# Fitting a nanobody to a Fis family regulator

How can a binder cover a surface where charged groups sit beside oily ones? Burying hydrocarbon is favorable, but a charge stripped of water needs a new partner. Here that problem is posed by helices and adjoining loops of a Fis family transcriptional regulator from Paraburkholderia. All structures and binding outcomes below come from computation, not experiment.

Target: MRTVYVAWFLQQAGYGDEPLELYKLAEYAVEAALTLAHESGEWRLADDALPVFEKLLALHDSQLAVAPLHKVVDAERRLARFLHGTASSPIPEGE

Starting nanobody: QVQLVESGGGLVQAGGSLRLSCAASGFTVSRNNLYWYRQAPGKEREWVAAIYRRGGRTRYADSVKGRFTISRDNAKNTVYLQMNSLKPEDTAVYYCNVLVFIALGSSDSYWGQGTQVTVSA

Here is the predicted structure of the unmutated complex.
């Protein structure tokens, strides 16, 4: 999930244009895996989640190819500041 | 600092009803998954009901389906288990449990102290 959140912050900085729903699907997939692990003791990512993460990893590769280093450092700093707060996700929960 | 405090247990005759409460602090009930489990003497703890953060969807063990209802009150930060048509086999200590979702796709699980429910024939 770290890569997903850094990709989100880089997109907010103008690098990439994937829909918000793609990020929410990644969070939903991990949430479902954590729920399954709690309920059954087995951690498993759903097969239909793989394309979502593949898309986000490809986006992040493109961001790293184009974004200046200071923008990547800024995105990682934004993540670090977020992790010191009380919220569980930087991704908006909107509809 | 996460706390779960169960209440509402007691002695009831078969066919009766009880409502259990789980008062939560240190997290928001609407943003996490909450569960009821129970453990009878000499038995392993078993899952009873769940209420999920996503849309407040609910699930029940087959043995309680149609008799028990899990719900939440977001304003009071409390989860309930309404138990109707109680049977002697429902006798157990009932535990509230939460799966708290944390940033970076991680989670922690917390348990309450339990409340005794006894159903007499």
């Amino acid at each position: 999930m770290r890569t997903v959140y850094v990709a989100w912050f880089l997109q907010q900085a103008g690098y990439g244009d994937e829909p918000l729903e793609l990020y929410k699907l990644a969070e939903y997939a991990v949430e479902a895996a954590l729920t399954l692990a709690h309920e059954s003791g087995e951690w498993r990512l759903a097969d239909d989640a793989l394309p979502v993460f593949e898309k986000l990893l490809a986006l992040h590769d493109s961001q790293l190819a184009v974004a200046p280093l200071h923008k990547v450092v800024d995105a990682e700093r934004r993540l670090a500041r977020f992790l010191h707060g009380t919220a569980s996700s930087p991704i908006p929960e909107g509809e | 600092q996460v706390q779960l405090v169960e209440s509402g247990g007691g002695l009831v005759q078969a066919g009766g009803s009880l409502r259990l409460s789980c008062a939560a602090s240190g997290f928001t009930v609407s943003r996490n998954n909450l569960y009821w489990y129970r453990q009878a003497p000499g038995k392993e703890r078993e899952w009873v009901a769940a209420i999920y953060r996503r849309g407040g969807r609910t699930r029940y063990a087959d043995s309680v389906k149609g008799r028990f209802t899990i719900s939440r009150d977001n304003a009071k930060n409390t989860v309930y288990l309404q138990m109707n048509s109680l049977k002697p086999e429902d006798t157990a200590v009932y535990y509230c449990n939460v799966l708290v979702f944390i940033a970076l796709g991680s989670s922690d699980s917390y348990w309450g102290q339990g409340t005794q429910v006894t159903v007499s024939a």

Numbering is sequential along each chain, with no antibody scheme. All substitutions are in the binder, in or beside its binding loops (the CDRs). Each step modifies the current lead, initially the starting nanobody, and its substitutions carry forward only if the variant improves on that lead.

## Step 1

R31 in CDR1 has no steady contact, while Y52 in CDR2 lies against target T35 and E39, hydrogen-bonding to the latter. What happens to affinity with R31Q and Y52V?

Predicted affinity falls sharply, and no reliable pose emerges. Valine cannot donate a side-chain hydrogen bond to target E39, a plausible cost, though R31Q may contribute.

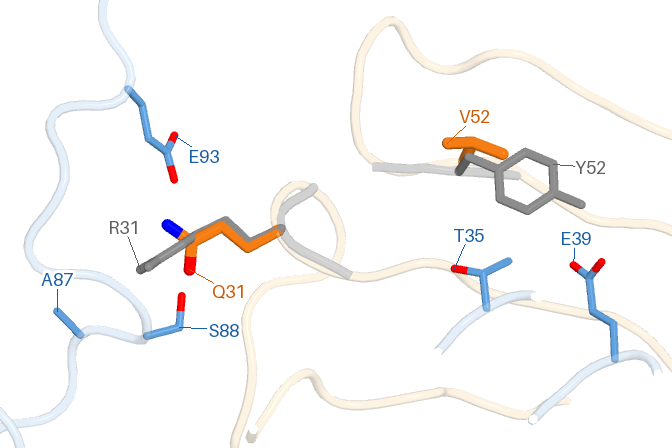
R31Q and Y52V overlaid on the earlier pose near target T35, E39 and S88, with old side chains gray, new ones orange and target residues blue. Dashes in these pictures mark polar contacts in a single prediction; the text follows the consensus of the predictions, so the two can differ.

## Step 2

Y35 in CDR1 rests on target H38 and E39 and hydrogen-bonds to E39. F101 in CDR3 covers target E31 and L34. With Y35Q and F101V, does the binder become less sticky?

Yes, it is predicted to be much less sticky, with no dependable placement. Both replacements are smaller and may leave gaps against the helix.

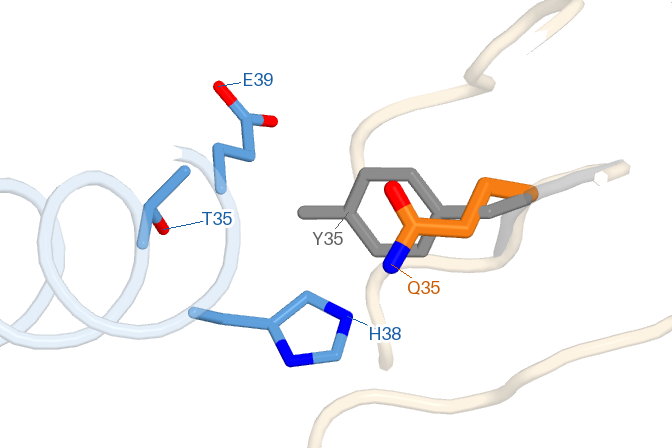
Y35Q overlaid on the earlier pose beside target T35, H38 and E39.

## Step 3

In CDR3, A103 contacts target F82 and S88, and L104 nestles against target R2, Y5 and L83. S107 leans on target L34, which S106 only grazes. Do A103P, L104G, S106G and S107A together do anything to binding?

Yes, they greatly weaken modelled binding. P103 meets target F82 and L83, and A107 keeps the old contact, but G104 merely brushes target R2 and L83. Binder R54 gains a salt bridge to target E27 and loses packing against E31. Removing leucine's bulk and loosening the loop with glycines are likely costs.

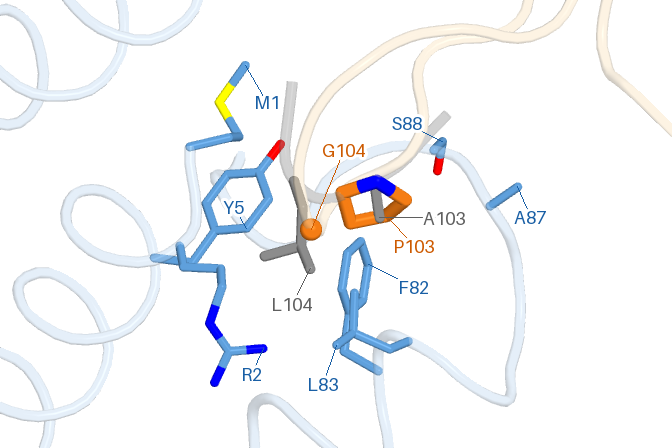
A103P and L104G near target R2, Y5, F82 and L83.

## Step 4

R53 in CDR2 lies along target E31 and forms a salt bridge with it, while S107 contacts target L34. Will R53H and S107D let the binder engage more strongly?

No, predicted engagement is far weaker, and the pose is uncertain. Histidine, shorter than arginine and mostly uncharged, is probably a poor partner for the glutamate.

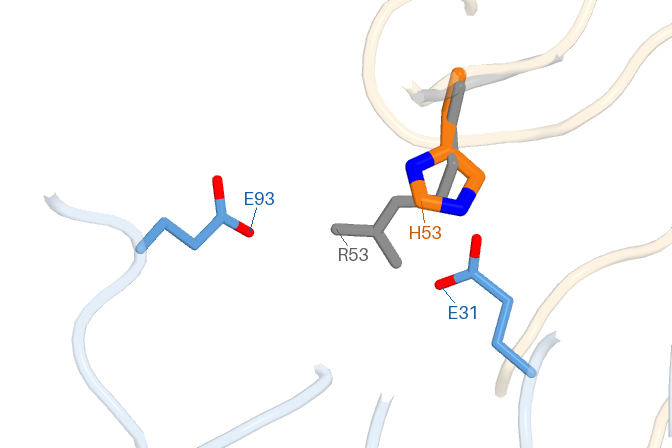
R53H overlaid on the earlier pose near target E31 and E93.

## Step 5

Y52 hydrogen-bonds to target E39. Its CDR2 neighbor R54 lies against target Y28 and E31, with a hydrogen bond to the first and a salt bridge to the second. How would you rate Y52W with R54E?

Very harmful, the prediction suggests, with no convincing complex. Reversing the charge at 54 would set one carboxylate against another, and tryptophan may also fit poorly.

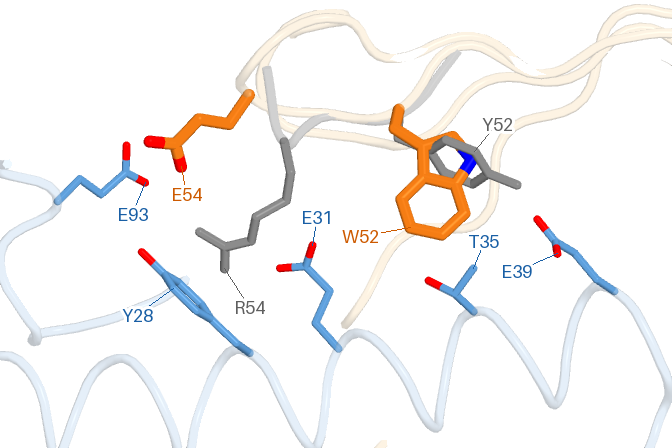
R54E and Y52W overlaid on the earlier pose near target Y28, E31, T35 and E39.

## Step 6

Y35 hydrogen-bonds to target E39, and R53 pairs with target E31. Do Y35L and R53S help or hurt?

They hurt predicted binding badly, leaving no trustworthy pose. Leucine has no hydroxyl, and serine lacks arginine's reach and charge, so both glutamates probably lose a partner.

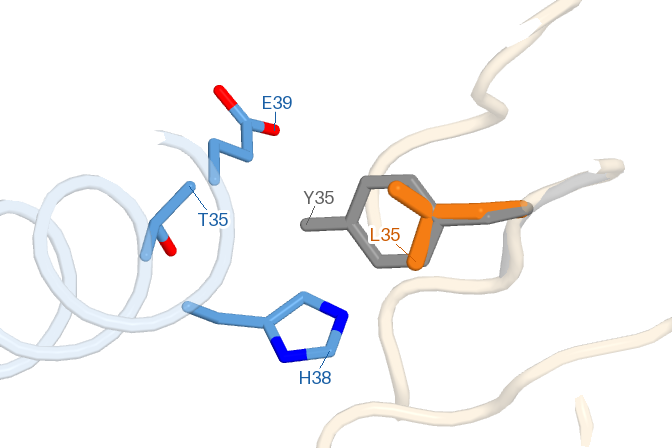
Y35L overlaid on the earlier pose beside target T35, H38 and E39.

## Step 7

Neither R31 nor CDR2's A50 touches the target steadily. Y52 contacts target T35 and E39, and S107 contacts target L34. What happens to affinity with R31N, A50K, Y52R and S107D?

Predicted affinity rises, and this variant becomes the current lead. The pose shifts. K50 and R52 form salt bridges with target E39, while binder R59 loses its own. N31 fits against target F82 and S88 and hydrogen-bonds to the F82 backbone. Binder T28 and S30 gain backbone partners in the target's L83 to T86 stretch, and D107 has no lasting contact.

Charge pairing and a newly anchored CDR1 may explain the gain, though no substitution can be credited alone. Evidently Y52 is replaceable, and S107D is tolerable in this setting.

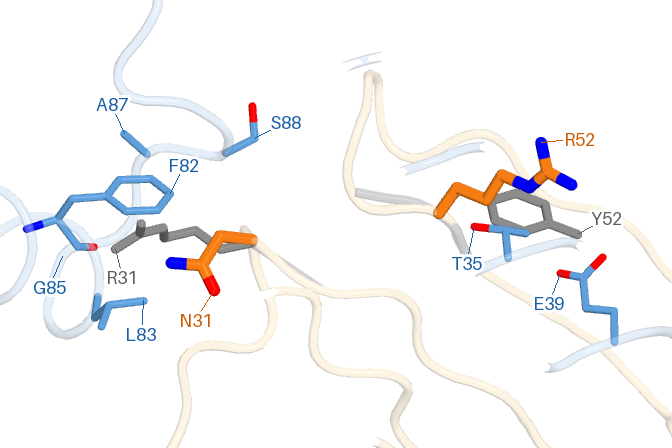
R31N and Y52R near target E39, F82 and S88, with the old binder overlaid on the new pose.

## Step 8

Y35 still contacts target H38 and E39, and L99 in CDR3 sits against target L34, T35 and H38. With Y35T and L99F, does the binder become less sticky?

Yes, far less sticky in the prediction, which finds no reliable pose. Threonine's hydroxyl probably falls short of target E39, and phenylalanine may crowd the helix.

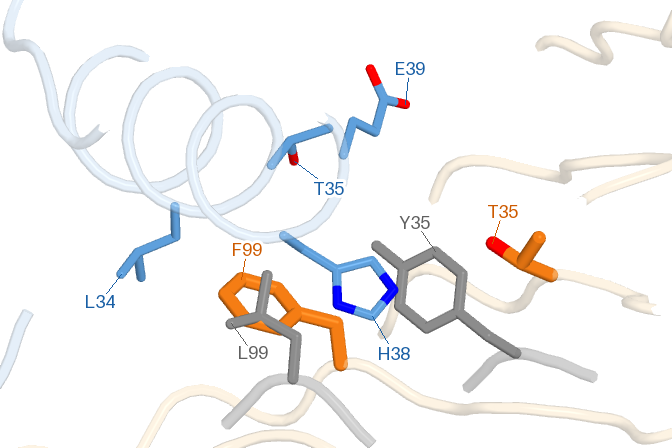
L99F and Y35T beside target L34, T35, H38 and E39.

## Step 9

S30 in CDR1 touches target T86 and hydrogen-bonds to its backbone. L99 rests on target L34, T35 and H38. Do S30T and L99Y change binding at all?

Yes, computed binding weakens greatly, and the placement becomes doubtful. Threonine keeps a hydroxyl, so suspicion falls on another ring at 99, although neither ring is tested alone.

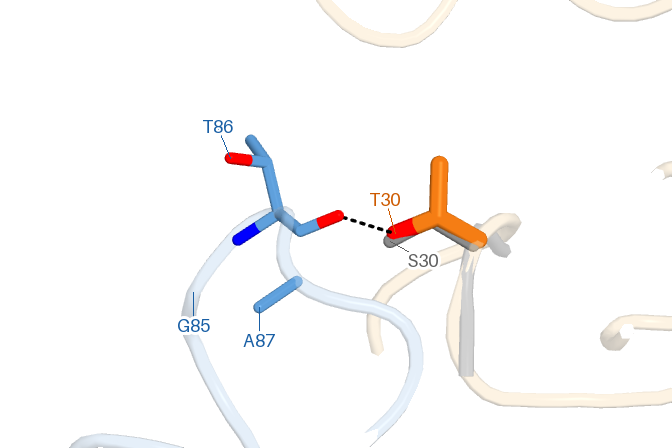
S30T beside target G85, T86 and A87.

## Step 10

Y35 and K50 both engage target E39, R54 pairs with target E27 and E31, and F101 covers target M1, E31 and L34. Will Y35S, K50H, R54W and F101H let the binder engage more strongly?

No, it is expected to engage far less strongly, with no dependable pose. Stripping positive charge from opposite the glutamates is a likely cause, but so many changes obscure the blame.

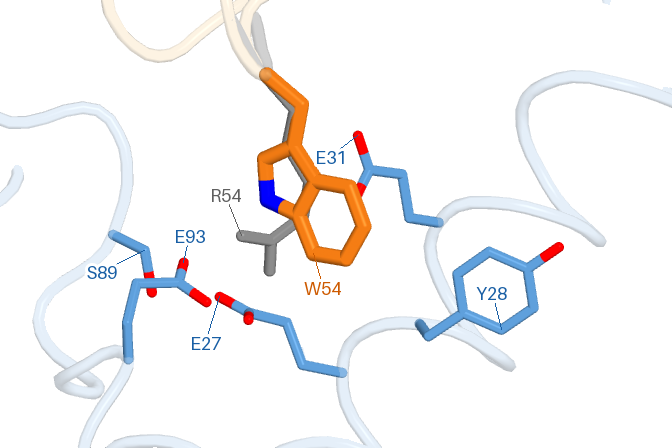
R54W overlaid on the earlier pose near target E27, Y28 and E31.

## Step 11

T28 in CDR1 hydrogen-bonds to the backbone of target L83 and G85, while F101 contacts target M1, E31 and L34. How would you rate T28Q with F101M?

Beneficial, most likely: predicted binding improves, making this the current lead. Q28 lies against target H84, and M101 keeps contact with target M1 and E31. Binder N31 adds a hydrogen bond to the target's L83 backbone, and binder N33 switches its hydrogen bond from target T35 to E31. R52 loses its salt bridge to target E39, while K50 keeps its own.

Long, flexible side chains may let the loops settle better, but the contacts do not reveal which substitution matters more.

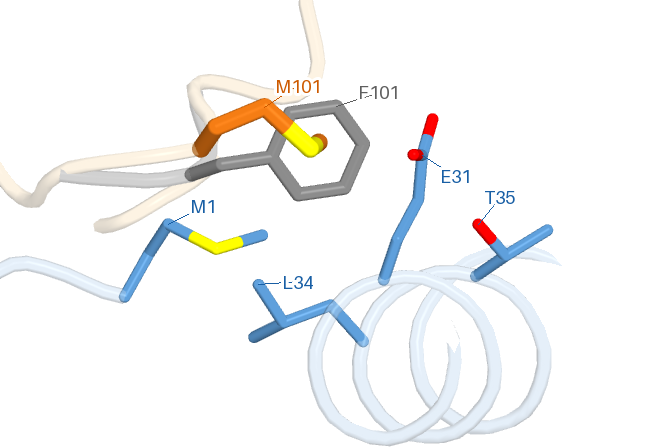
F101M near target M1, E31, L34 and T35.

## Step 12

Q28 rests on target H84, and K50 pairs with target E39. Do the reversions Q28T and K50A help or hurt?

They hurt predicted binding considerably. T28 hydrogen-bonds to the target's G85 backbone, but A50 scarcely reaches target E39. Binder N31 and N33 lose their bonds to target L83 and E31, respectively, though R54 gains packing against target E31. The missing salt bridge and the rearranged CDR1 could both contribute.

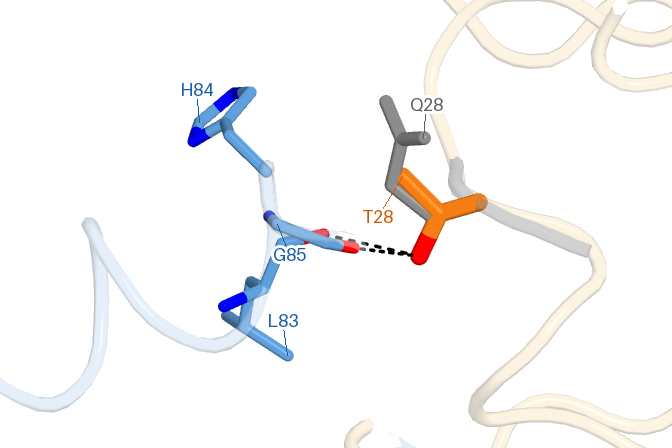
Q28T beside target L83, H84 and G85.

## Step 13

R54 forms salt bridges with target E27 and E31, while S109 in CDR3 just skims target H38. What happens to affinity with R54I and S109R?

Predicted affinity drops steeply, and no convincing pose remains. Isoleucine cannot pair with carboxylates, and an arginine added on another loop apparently does not compensate.

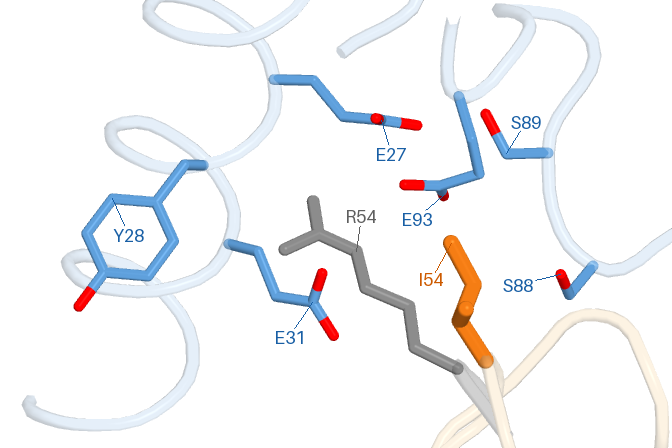
R54I overlaid on the earlier pose near target E27, Y28 and E31.

## Step 14

R53 now pairs with target E27 and E31 and hydrogen-bonds to target Y5 and the S88 backbone. I102 in CDR3 nestles among target M1, R2, Y5, L79 and L83. With R53T and I102L, does the binder become less sticky?

Yes, much less sticky by prediction, and its placement is unresolved. Threonine cannot span arginine's network, which seems the larger loss, though leucine's different branching may matter too.

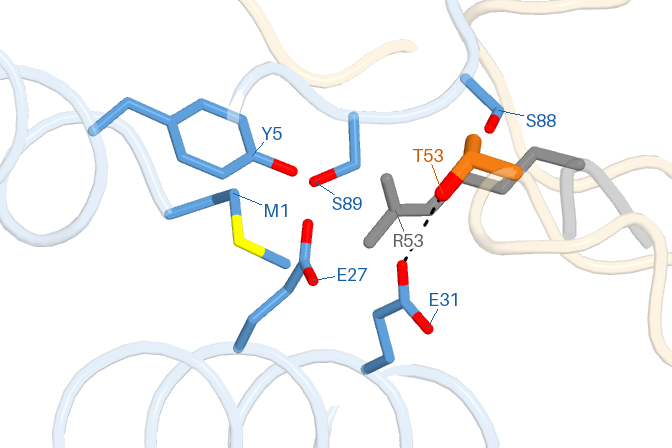
R53T near target Y5, E27, E31 and S88.

## Step 15

Y35 contacts target H38 and E39. In CDR3, N97 hydrogen-bonds to target H38, M101 touches target M1 and E31, and D108 grazes target L34. Do Y35H, N97Y, M101V and D108L do anything to binding?

Yes, they weaken modelled binding severely, with no trustworthy pose. The fit around target H38 is probably disturbed, and valine may be too short at 101.

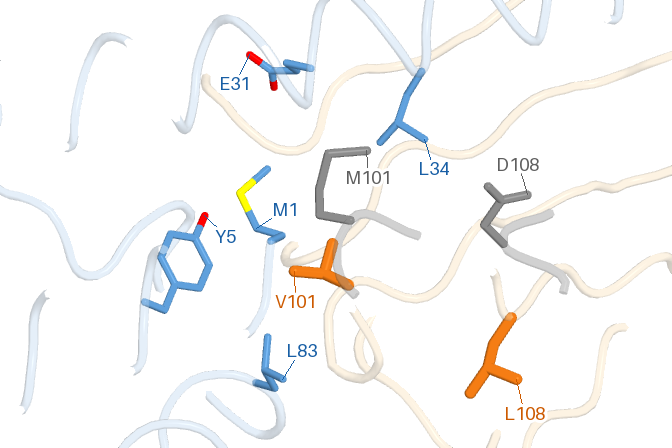
M101V and D108L near target M1, E31 and L34.

## Step 16

K50 pairs with target E39, and R54 with target E27 and E31. Will K50Y and R54G let the binder engage more strongly?

No, far less strongly according to the prediction, which settles on no clear pose. Both substitutions remove positive charge, presumably leaving this acidic helix poorly matched.

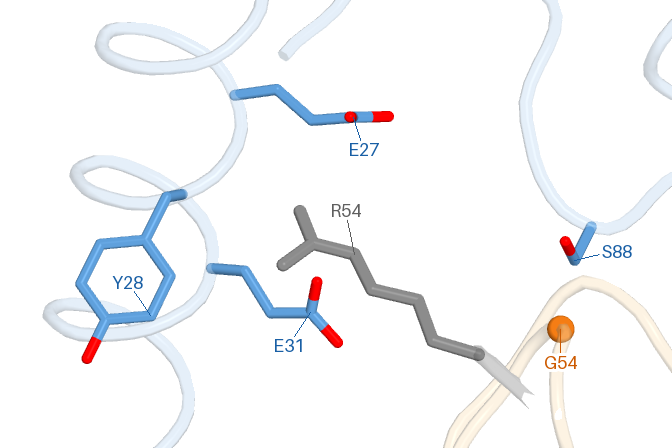
R54G overlaid on the earlier pose near target E27, Y28 and E31.

## Step 17

Q28 touches target H84. N31 fits against target F82 and S88 and hydrogen-bonds to the backbone of target F82 and L83. How would you rate Q28T with N31R?

Very harmful to predicted binding. T28 bonds to the target's G85 backbone, and R31 keeps asparagine's contacts while also reaching that backbone. However, binder S30 loses packing against target T86, binder N33 trades target E31 for T35, and binder R53 loses its bond to target Y5.

Arginine's extra contacts may come at its neighbors' expense. Q28T could also be responsible, since step 12 shares both that substitution and the lost bond to target E31.

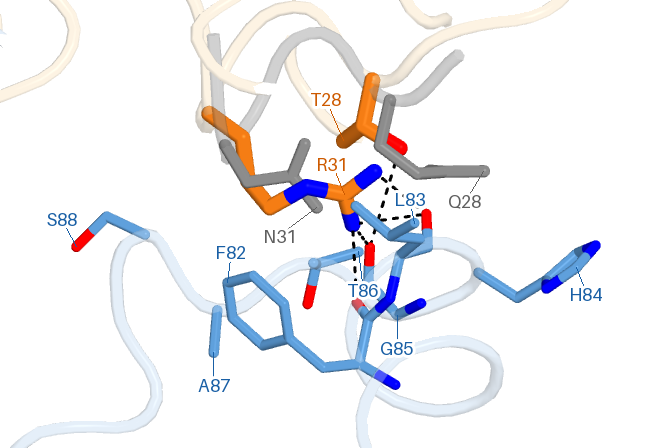
N31R and Q28T beside target F82, L83, H84, G85 and S88.

## What this target wants

The best design comes from step 11 and carries T28Q, R31N, A50K, Y52R, F101M and S107D. Its predicted binding is far better than the starting nanobody's, although the modelled interface is only moderately certain.

Final nanobody: QVQLVESGGGLVQAGGSLRLSCAASGFQVSNNNLYWYRQAPGKEREWVAKIRRRGGRTRYADSVKGRFTISRDNAKNTVYLQMNSLKPEDTAVYYCNVLVMIALGSDDSYWGQGTQVTVSA

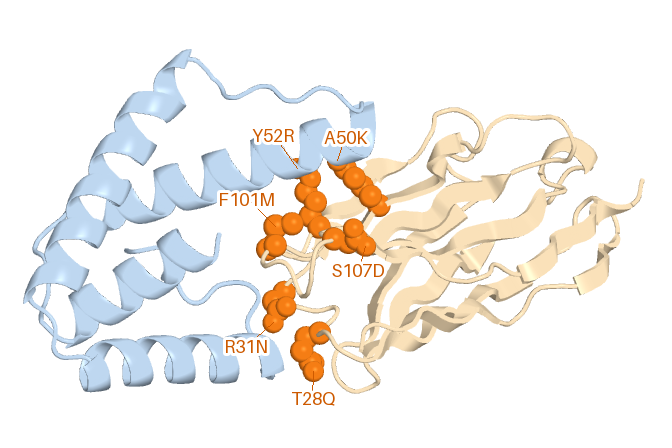
The final complex, with the target pale blue, the binder pale orange and side chains that differ from the start as orange spheres.

Because substitutions come in groups, preferences at single positions are inferences. The predictions favor long, positive side chains facing the acidic helix: binder R53 and R54 opposite target E27 and E31, and K50 opposite target E39. Binder Y35 adds a ring and hydroxyl at target H38 and E39, with N97 hydrogen-bonding to H38.

In CDR3 they favor nonaromatic, oily side chains: L99 against target L34, T35 and H38, M101 against target M1 and E31, and I102 near target Y5, L79 and L83. In CDR1 they favor neutral polar groups: S30 and N31 for the backbone at target T86, F82 and L83, Q28 against target H84, and N33 for target E31.

They disfavor variants that remove the positive charge at binder 50, 53 or 54, replace Y35, put a ring at 99, shorten 101 to valine or introduce glycines into CDR3.